# Tuning a nanobody against a CBS domain protein

The target is a CBS domain-containing protein from Gammaproteobacteria.

Target sequence: MSLAEIMSTRVVSVHLDDSIQSLRELFDATGFHHLLVVQNNRVEGIISDRDLLKNISPFVDTISEKQRDRATLDRRAHQIMTREVITLSPQHKIVDAIHLFNNHKISCIPVVNAEKQPVGMVSWRDVMAFMEQRVQAKKA

Starting nanobody, numbered sequentially rather than by an antibody scheme: QLQLVESGGGLVQAGGSLRLSCTASGSYNLMGWFRQGPGKEREFVAVIKLRTGKVYYVDSVKGRFTISRDNAKNTLYLQMNSLKSEDTAVYYCAANQYRKPIRVYWGKGTRVTVSS

In silico complex, binder last:
Amino acid sequence: MSLAEIMSTRVVSVHLDDSIQSLRELFDATGFHHLLVVQNNRVEGIISDRDLLKNISPFVDTISEKQRDRATLDRRAHQIMTREVITLSPQHKIVDAIHLFNNHKISCIPVVNAEKQPVGMVSWRDVMAFMEQRVQAKKA
Amino acid sequence: QLQLVESGGGLVQAGGSLRLSCTASGSYNLMGWFRQGPGKEREFVAVIKLRTGKVYYVDSVKGRFTISRDNAKNTLYLQMNSLKSEDTAVYYCAANQYRKPIRVYWGKGTRVTVSS
Repeated sequence: MSLAEIMSTRVVSVHLDDSIQSLRELFDATGFHHLLVVQNNRVEGIISDRDLLKNISPFVDTISEKQRDRATLDRRAHQIMTREVITLSPQHKIVDAIHLFNNHKISCIPVVNAEKQPVGMVSWRDVMAFMEQRVQAKKA
Repeated sequence: QLQLVESGGGLVQAGGSLRLSCTASGSYNLMGWFRQGPGKEREFVAVIKLRTGKVYYVDSVKGRFTISRDNAKNTLYLQMNSLKSEDTAVYYCAANQYRKPIRVYWGKGTRVTVSS
């Protein structure tokens, strides 16, 4: 079973210099949990919604917010992203993704083409959804 | 008071093009497009940050779809080229404002059907 068959193609890419404010707005608008950071349409990093929250003041959008709290929204994608991004190709198998999830502390794996452009992502949830479908098909 | 009105949907053959429009009254932070295919959940397509003009797309439409706006007409556009059958959906214009609590305003949708 290839990753092309199970991966999510709902992937959004952002640039190195995009601000945390723009990233937060994008997470809110899309409901995605990860964004890919690209340069020249090649993957340079990954940002989770959890990573974003760790890098803004807890007082932003509260009654206690001050200008210095708001200023944390001016940080850039490249300043908070995870740089060591493990990727796979669409031709890789689901077992390759499972192996990486078991041997690395990662929650999703970008899927890139031969030009290293992002074409999808695979998460543990994608793997579990496929395994559930396989179980249901056996019971039929 | 706060109205989003979509237009430009229709039937088109695969490989064809359509241009969707969204006329909006009011002042917004973000405007964008979502779509809902048959039996599927509504999904993000594209968004523009109105202050800066910065745009973001779901990667599956990059190079095929272009979001833009006409400030004089207060109109948001989605140019859809190289259409595929999987692009068949009801397309919704959406917007939010700067004010708290953040609310998303939705249009009623315009149907796009791509025949193979």

Every structure and every change in binding described here is a computer prediction, not a measurement.

## Step 1: Y56P

Would swapping the starting nanobody for the Y56P variant improve predicted binding? No, it is a major setback. The binder's Tyr56 rests against target residues Val14, Asp18 and Leu26 and hydrogen bonds to Asp18. With proline, the model cannot place the nanobody reliably. Proline removes the aromatic ring and hydroxyl and may also distort the backbone, so the starting sequence remains the working design.

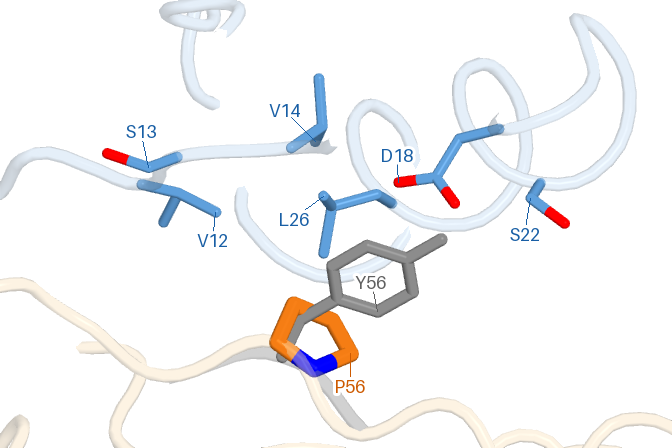
Y56P overlaid on the earlier pose, with the old side chain in gray, the new one in orange, and target residues including Val14, Asp18 and Leu26 in blue. The close-ups each come from a single predicted structure, whose polar contacts are dashed; the description keeps to bonds found in a majority of the models.

## Step 2: N96F

Does N96F give better predicted affinity than the working design has? Yes, much better. The binder's Asn96 has no lasting contact with the target, whereas phenylalanine settles against Ala29 on a target helix. Such a small, nonpolar side chain plausibly leaves room for a ring to cover it. Binder Phe44 also gains contact with target Phe32, and binder Tyr98 with target Asp28. N96F joins the working design.

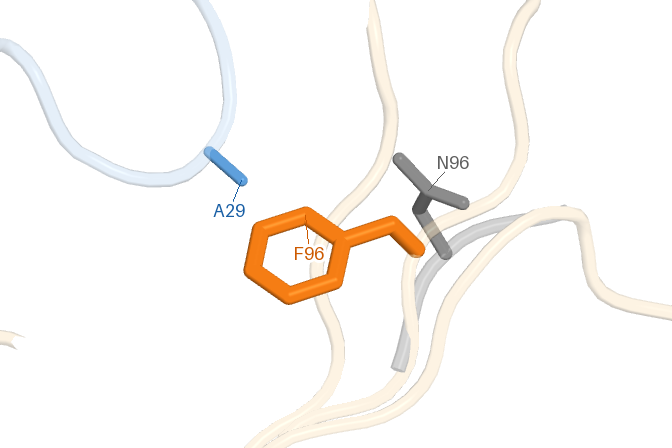
N96F beside target Ala29.

## Step 3: K49Y

Is the K49Y version expected to be a better binder than the working design? No, a poorer one. The binder's Lys49 hydrogen bonds to target Ser22 and forms a salt bridge with Glu25. Tyrosine touches both and hydrogen bonds to the target backbone at Ser22 and Leu26, but that apparently fails to make up for the lost charge pair.

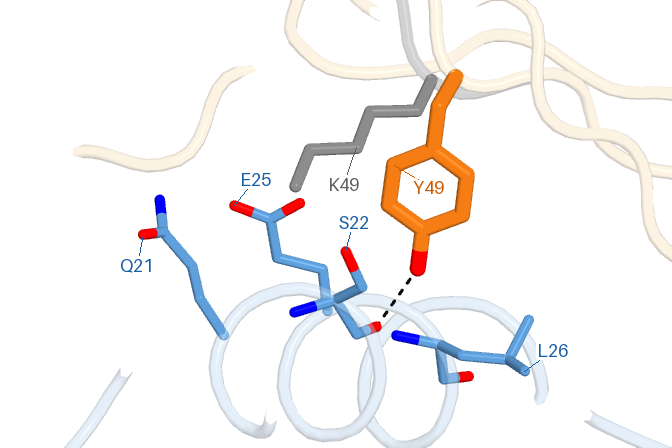
K49Y with target Ser22, Glu25 and Leu26.

## Step 4: Y56L

Would moving to Y56L improve modelled binding? No, it is a large step backward, with no dependable pose. Leucine is hydrophobic, but it has neither tyrosine's flat ring nor a hydroxyl for target Asp18. A greasy side chain alone seems insufficient here.

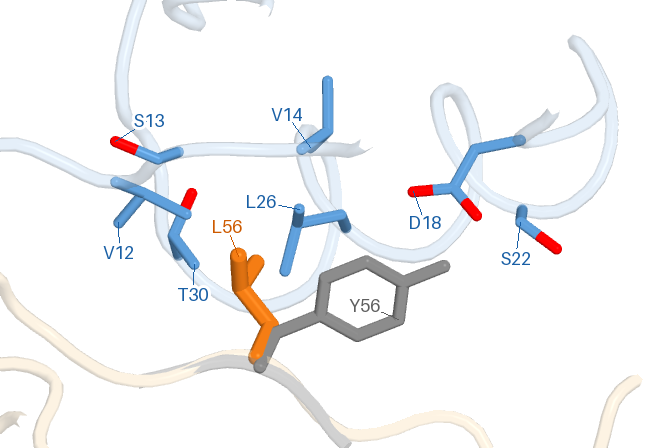
Y56L overlaid on the earlier pose, near target Val14, Asp18 and Leu26.

## Step 5: Y98H

Does Y98H raise the computed affinity? No, it comes out about equal. The binder's Tyr98 lies against target Glu25 and Asp28 and hydrogen bonds to the Glu25 backbone. Histidine trades these contacts for a hydrogen bond to target Arg24. The exchange appears to balance out, and the substitution is not kept.

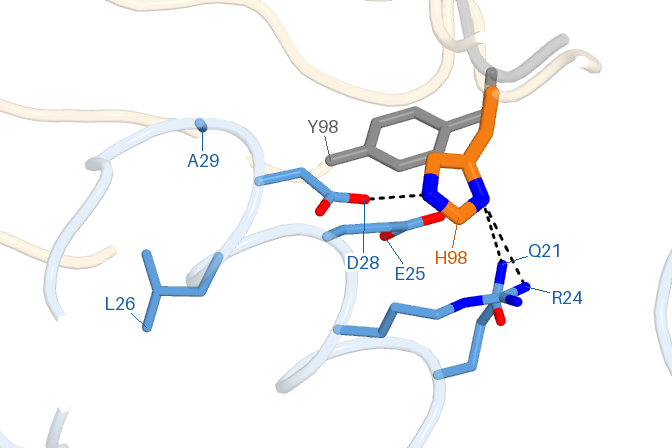
Y98H with target Arg24, Glu25 and Asp28.

## Step 6: V47E

Is the V47E version a better binder in the model? No, it is far poorer. The binder's Val47 only grazes target Leu26 and Ala29, yet with glutamate no convincing complex emerges. A likely reason is the cost of burying a negative charge beside these nonpolar residues.

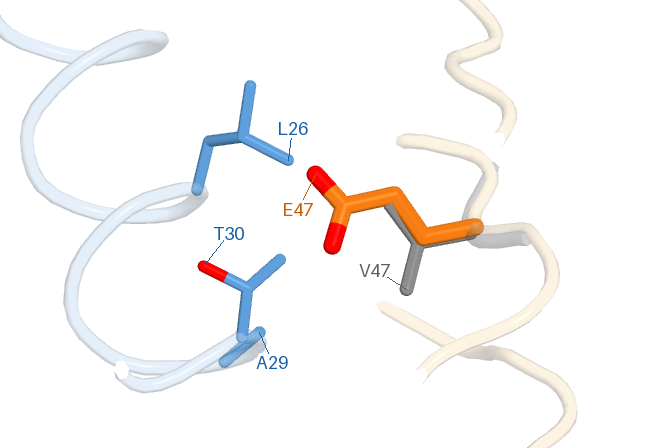
V47E overlaid on the earlier pose, near target Leu26, Ala29 and Thr30.

## Step 7: Y56N

Would switching to Y56N improve predicted binding? No, it is a severe setback, and the pose becomes uncertain. Asparagine can form hydrogen bonds, but it is probably too short and polar to stand in for tyrosine across target Val14, Asp18 and Leu26.

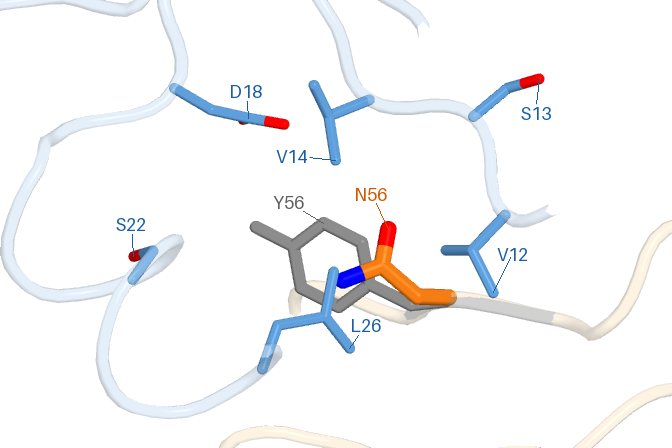
Y56N overlaid on the earlier pose, near target Val14, Asp18 and Leu26.

## Step 8: Y98F

Does Y98F give better predicted affinity than the working design? Yes, it does. The binder's new Phe98 still leans on target Glu25, but loses tyrosine's hydrogen bond to that residue's backbone and its contact with Asp28. Binder Leu30 also loses its packing against target Glu25, and binder Glu43 its salt bridge to target Arg10. These losses do not explain the gain, though dropping the hydroxyl might make the ring easier to bury. The working design is now N96F+Y98F.

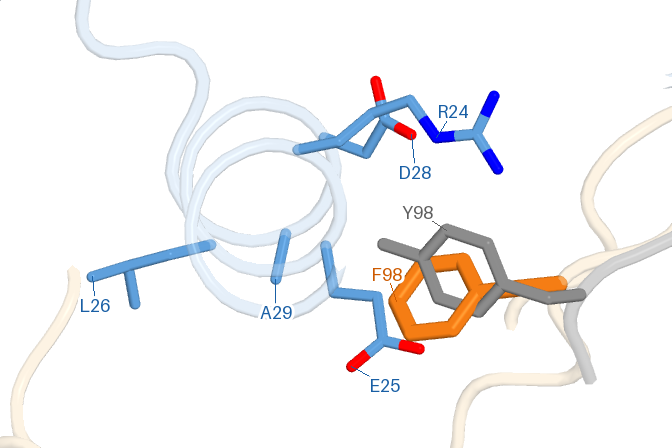
Y98F with target Glu25, Asp28 and Ala29.

## Step 9: N29K

Is the N29K version predicted to be the better binder? No, the two are on par. The binder's Asn29 hydrogen bonds to target Glu25 in the starting complex, but has no stable contact in the working design. Lysine reaches Glu25 and forms a salt bridge, which may add little because binder Lys49 already pairs with that charge. Asn29 stays.

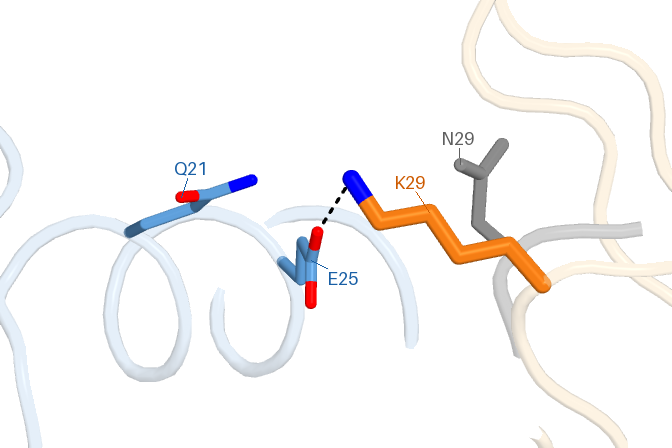
N29K with target Gln21 and Glu25.

## Step 10: I102L

Would adopting I102L improve computed binding? No, it is a lateral change and is set aside. The binder's Ile102 sits against target Asp28, while leucine finds no regular partner. Binder Glu43 also loses its packing against target Arg10, suggesting that neither contact contributes much.

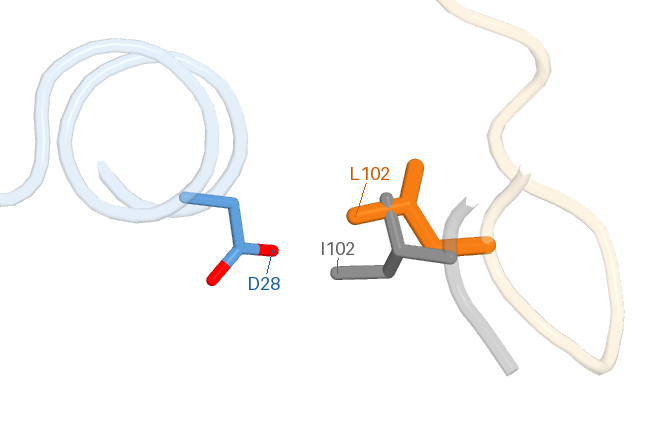
I102L beside target Asp28.

## Step 11: I102Q

Does I102Q strengthen the modelled affinity? No, it is about the same. Glutamine replaces packing on target Asp28 with a hydrogen bond. Binder Leu30 and Phe98 gain contact with target Glu25 and Asp28 respectively, and binder Glu43 regains its salt bridge to target Arg10. However, binder Lys100 loses its hydrogen bond to the target's Asp61 backbone. The added contacts bring no net benefit, so Ile102 stays.

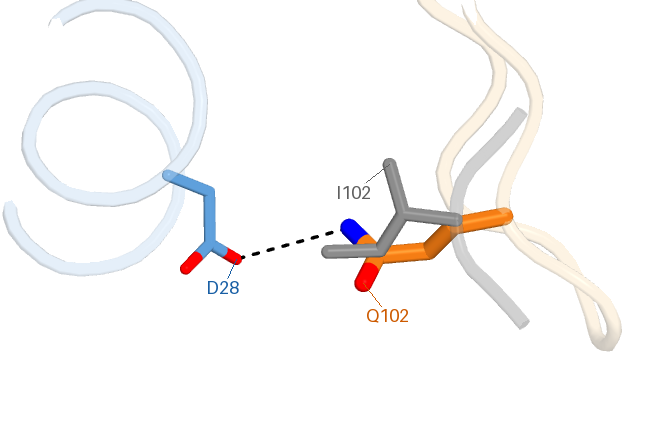
I102Q beside target Asp28.

## Step 12: K54Y

Is the K54Y version expected to bind better than the working design? No, far worse, and the model settles on no trustworthy pose. The binder's Lys54 forms a salt bridge with target Asp18, which binder Tyr56 also holds. Tyrosine cannot supply that charge, and its bulk may also fit poorly.

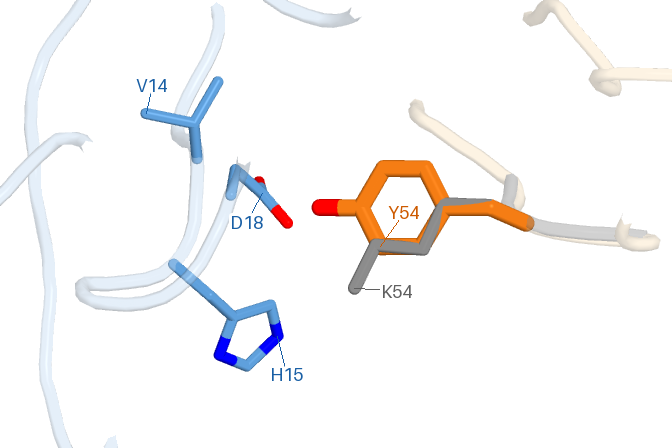
K54Y overlaid on the earlier pose, near target Val14, His15 and Asp18.

## Step 13: V47I

Would trading the working design for V47I improve predicted binding? No, it is a sideways move. Isoleucine's extra carbon turns a glancing touch on target Leu26 into real packing, without a clear payoff. The position seems to tolerate a slightly larger nonpolar residue, but the binder keeps Val47.

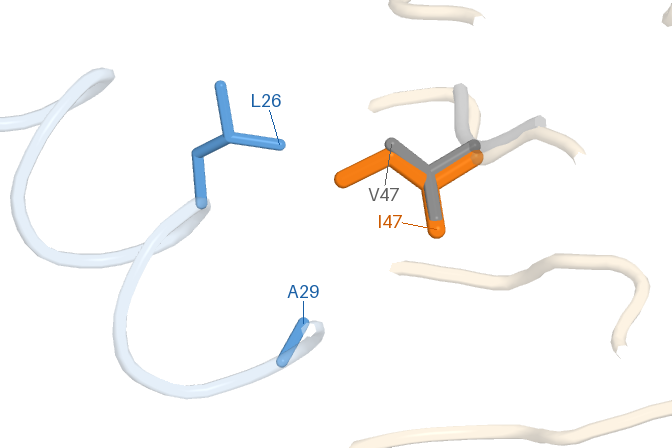
V47I with target Leu26 and Ala29.

## Step 14: Y56R

Does Y56R give higher computed affinity? No, much lower, with no reliable binding geometry. Arginine could in principle pair with target Asp18, but its flexible, charged side chain is probably a poor replacement for a ring against target Val14 and Leu26.

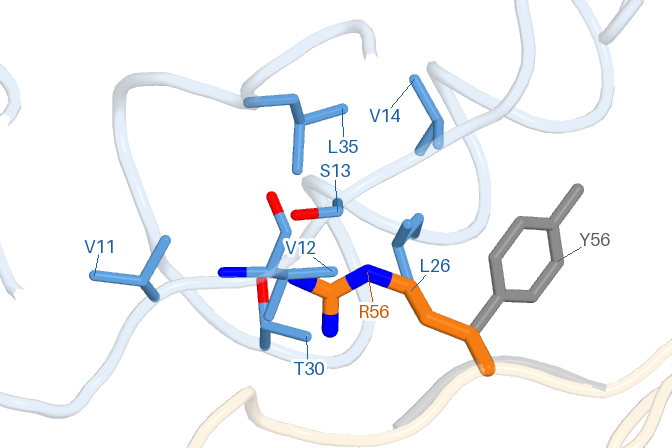
Y56R overlaid on the earlier pose, near target Val12, Val14 and Leu26.

## Step 15: K100N

Is the K100N version a better binder by prediction? No, it is poorer. The binder's Lys100 lies against Asp61 in a target loop and hydrogen bonds to its backbone. Asparagine hardly reaches that residue, so lysine's length, and perhaps its charge, seems to matter.

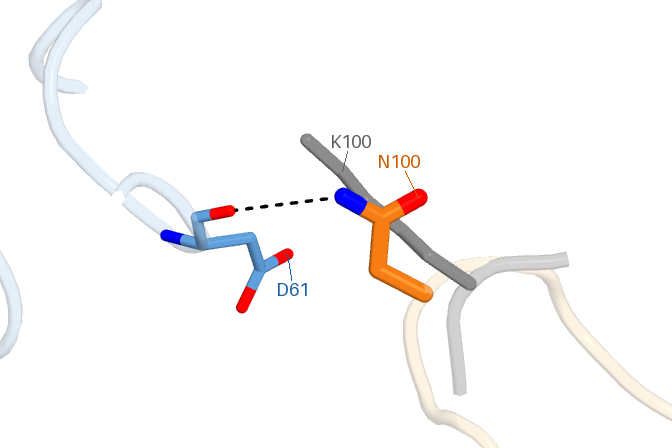
K100N beside target Asp61.

## Step 16: Y56A

Would changing to Y56A improve modelled binding? No, it is a large setback, and the nanobody's placement becomes doubtful. Alanine leaves only a methyl group, which cannot hydrogen bond to target Asp18 and presumably leaves Val14 and Leu26 uncovered.

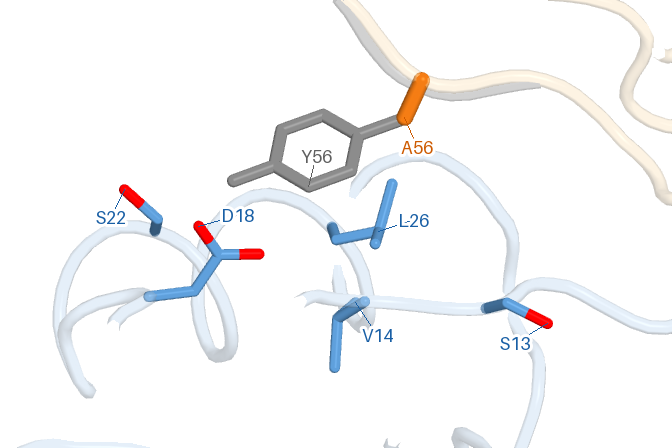
Y56A overlaid on the earlier pose, near target Val14, Asp18 and Leu26.

## Step 17: L30Y

Does L30Y give better predicted affinity than the working design? No, poorer affinity. The binder's Leu30 only brushes target Glu25 and Ala29. Tyrosine presses against Glu25 and hydrogen bonds to it, but binder Lys49 loses its hydrogen bond to target Ser22. The larger ring may be disturbing a more useful neighbor.

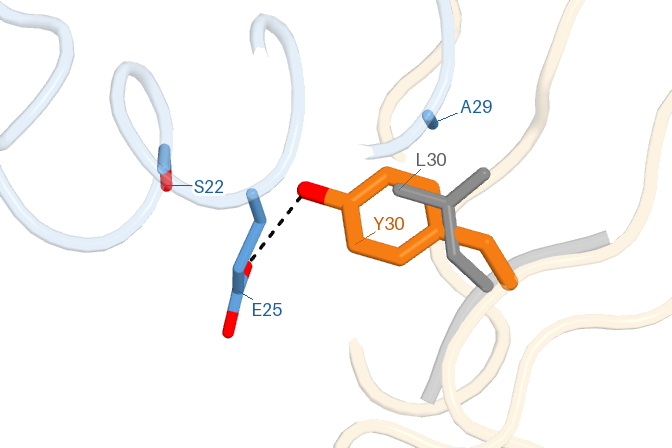
L30Y with target Ser22, Glu25 and Ala29.

## What this target wants from a binder

The best design overall is N96F+Y98F. It is predicted to bind far better than the starting nanobody, with moderate confidence in its modelled interface.

Final sequence: QLQLVESGGGLVQAGGSLRLSCTASGSYNLMGWFRQGPGKEREFVAVIKLRTGKVYYVDSVKGRFTISRDNAKNTLYLQMNSLKSEDTAVYYCAAFQFRKPIRVYWGKGTRVTVSS

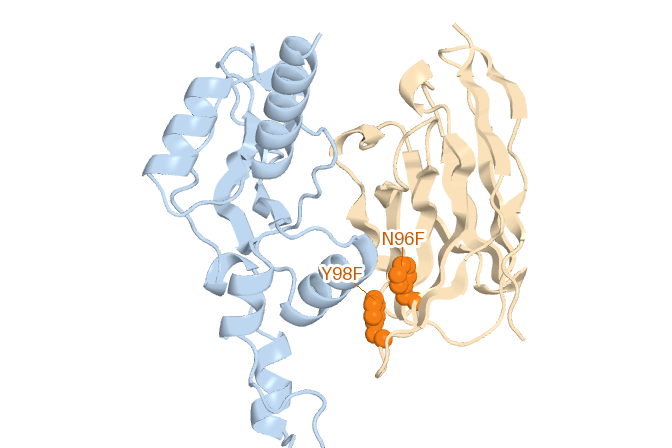
The whole final complex, with the target in pale blue, the binder in pale orange and the N96F+Y98F side chains as orange spheres.

The predictions favor keeping the binder's Tyr56, whose ring and hydroxyl together engage target Val14, Leu26 and Asp18. Proline, leucine, asparagine, arginine and alanine all fare far worse there. They also favor lysines at binder positions 49, 54 and 100, facing target Glu25, Asp18 and Asp61 respectively. Binder Phe44, Val58 and Asp59 add further contacts, including hydrogen bonds from Asp59 to the target loop at Val11 and Ser13, but their importance is untested.

The predicted gains come from phenylalanines along the target helix: binder Phe96 over Ala29 gives the larger one, and binder Phe98 against Glu25 adds to it. Binder position 47 suits a nonpolar residue such as valine or isoleucine, while positions 29 and 102 tolerate the substitutions tried.

The predictions argue against a negative charge at binder position 47, a bulky tyrosine at 30, and trading any of those three lysines for the neutral residues tried. They also caution against chasing extra contacts, since several variants gain a hydrogen bond or salt bridge without any predicted gain in binding.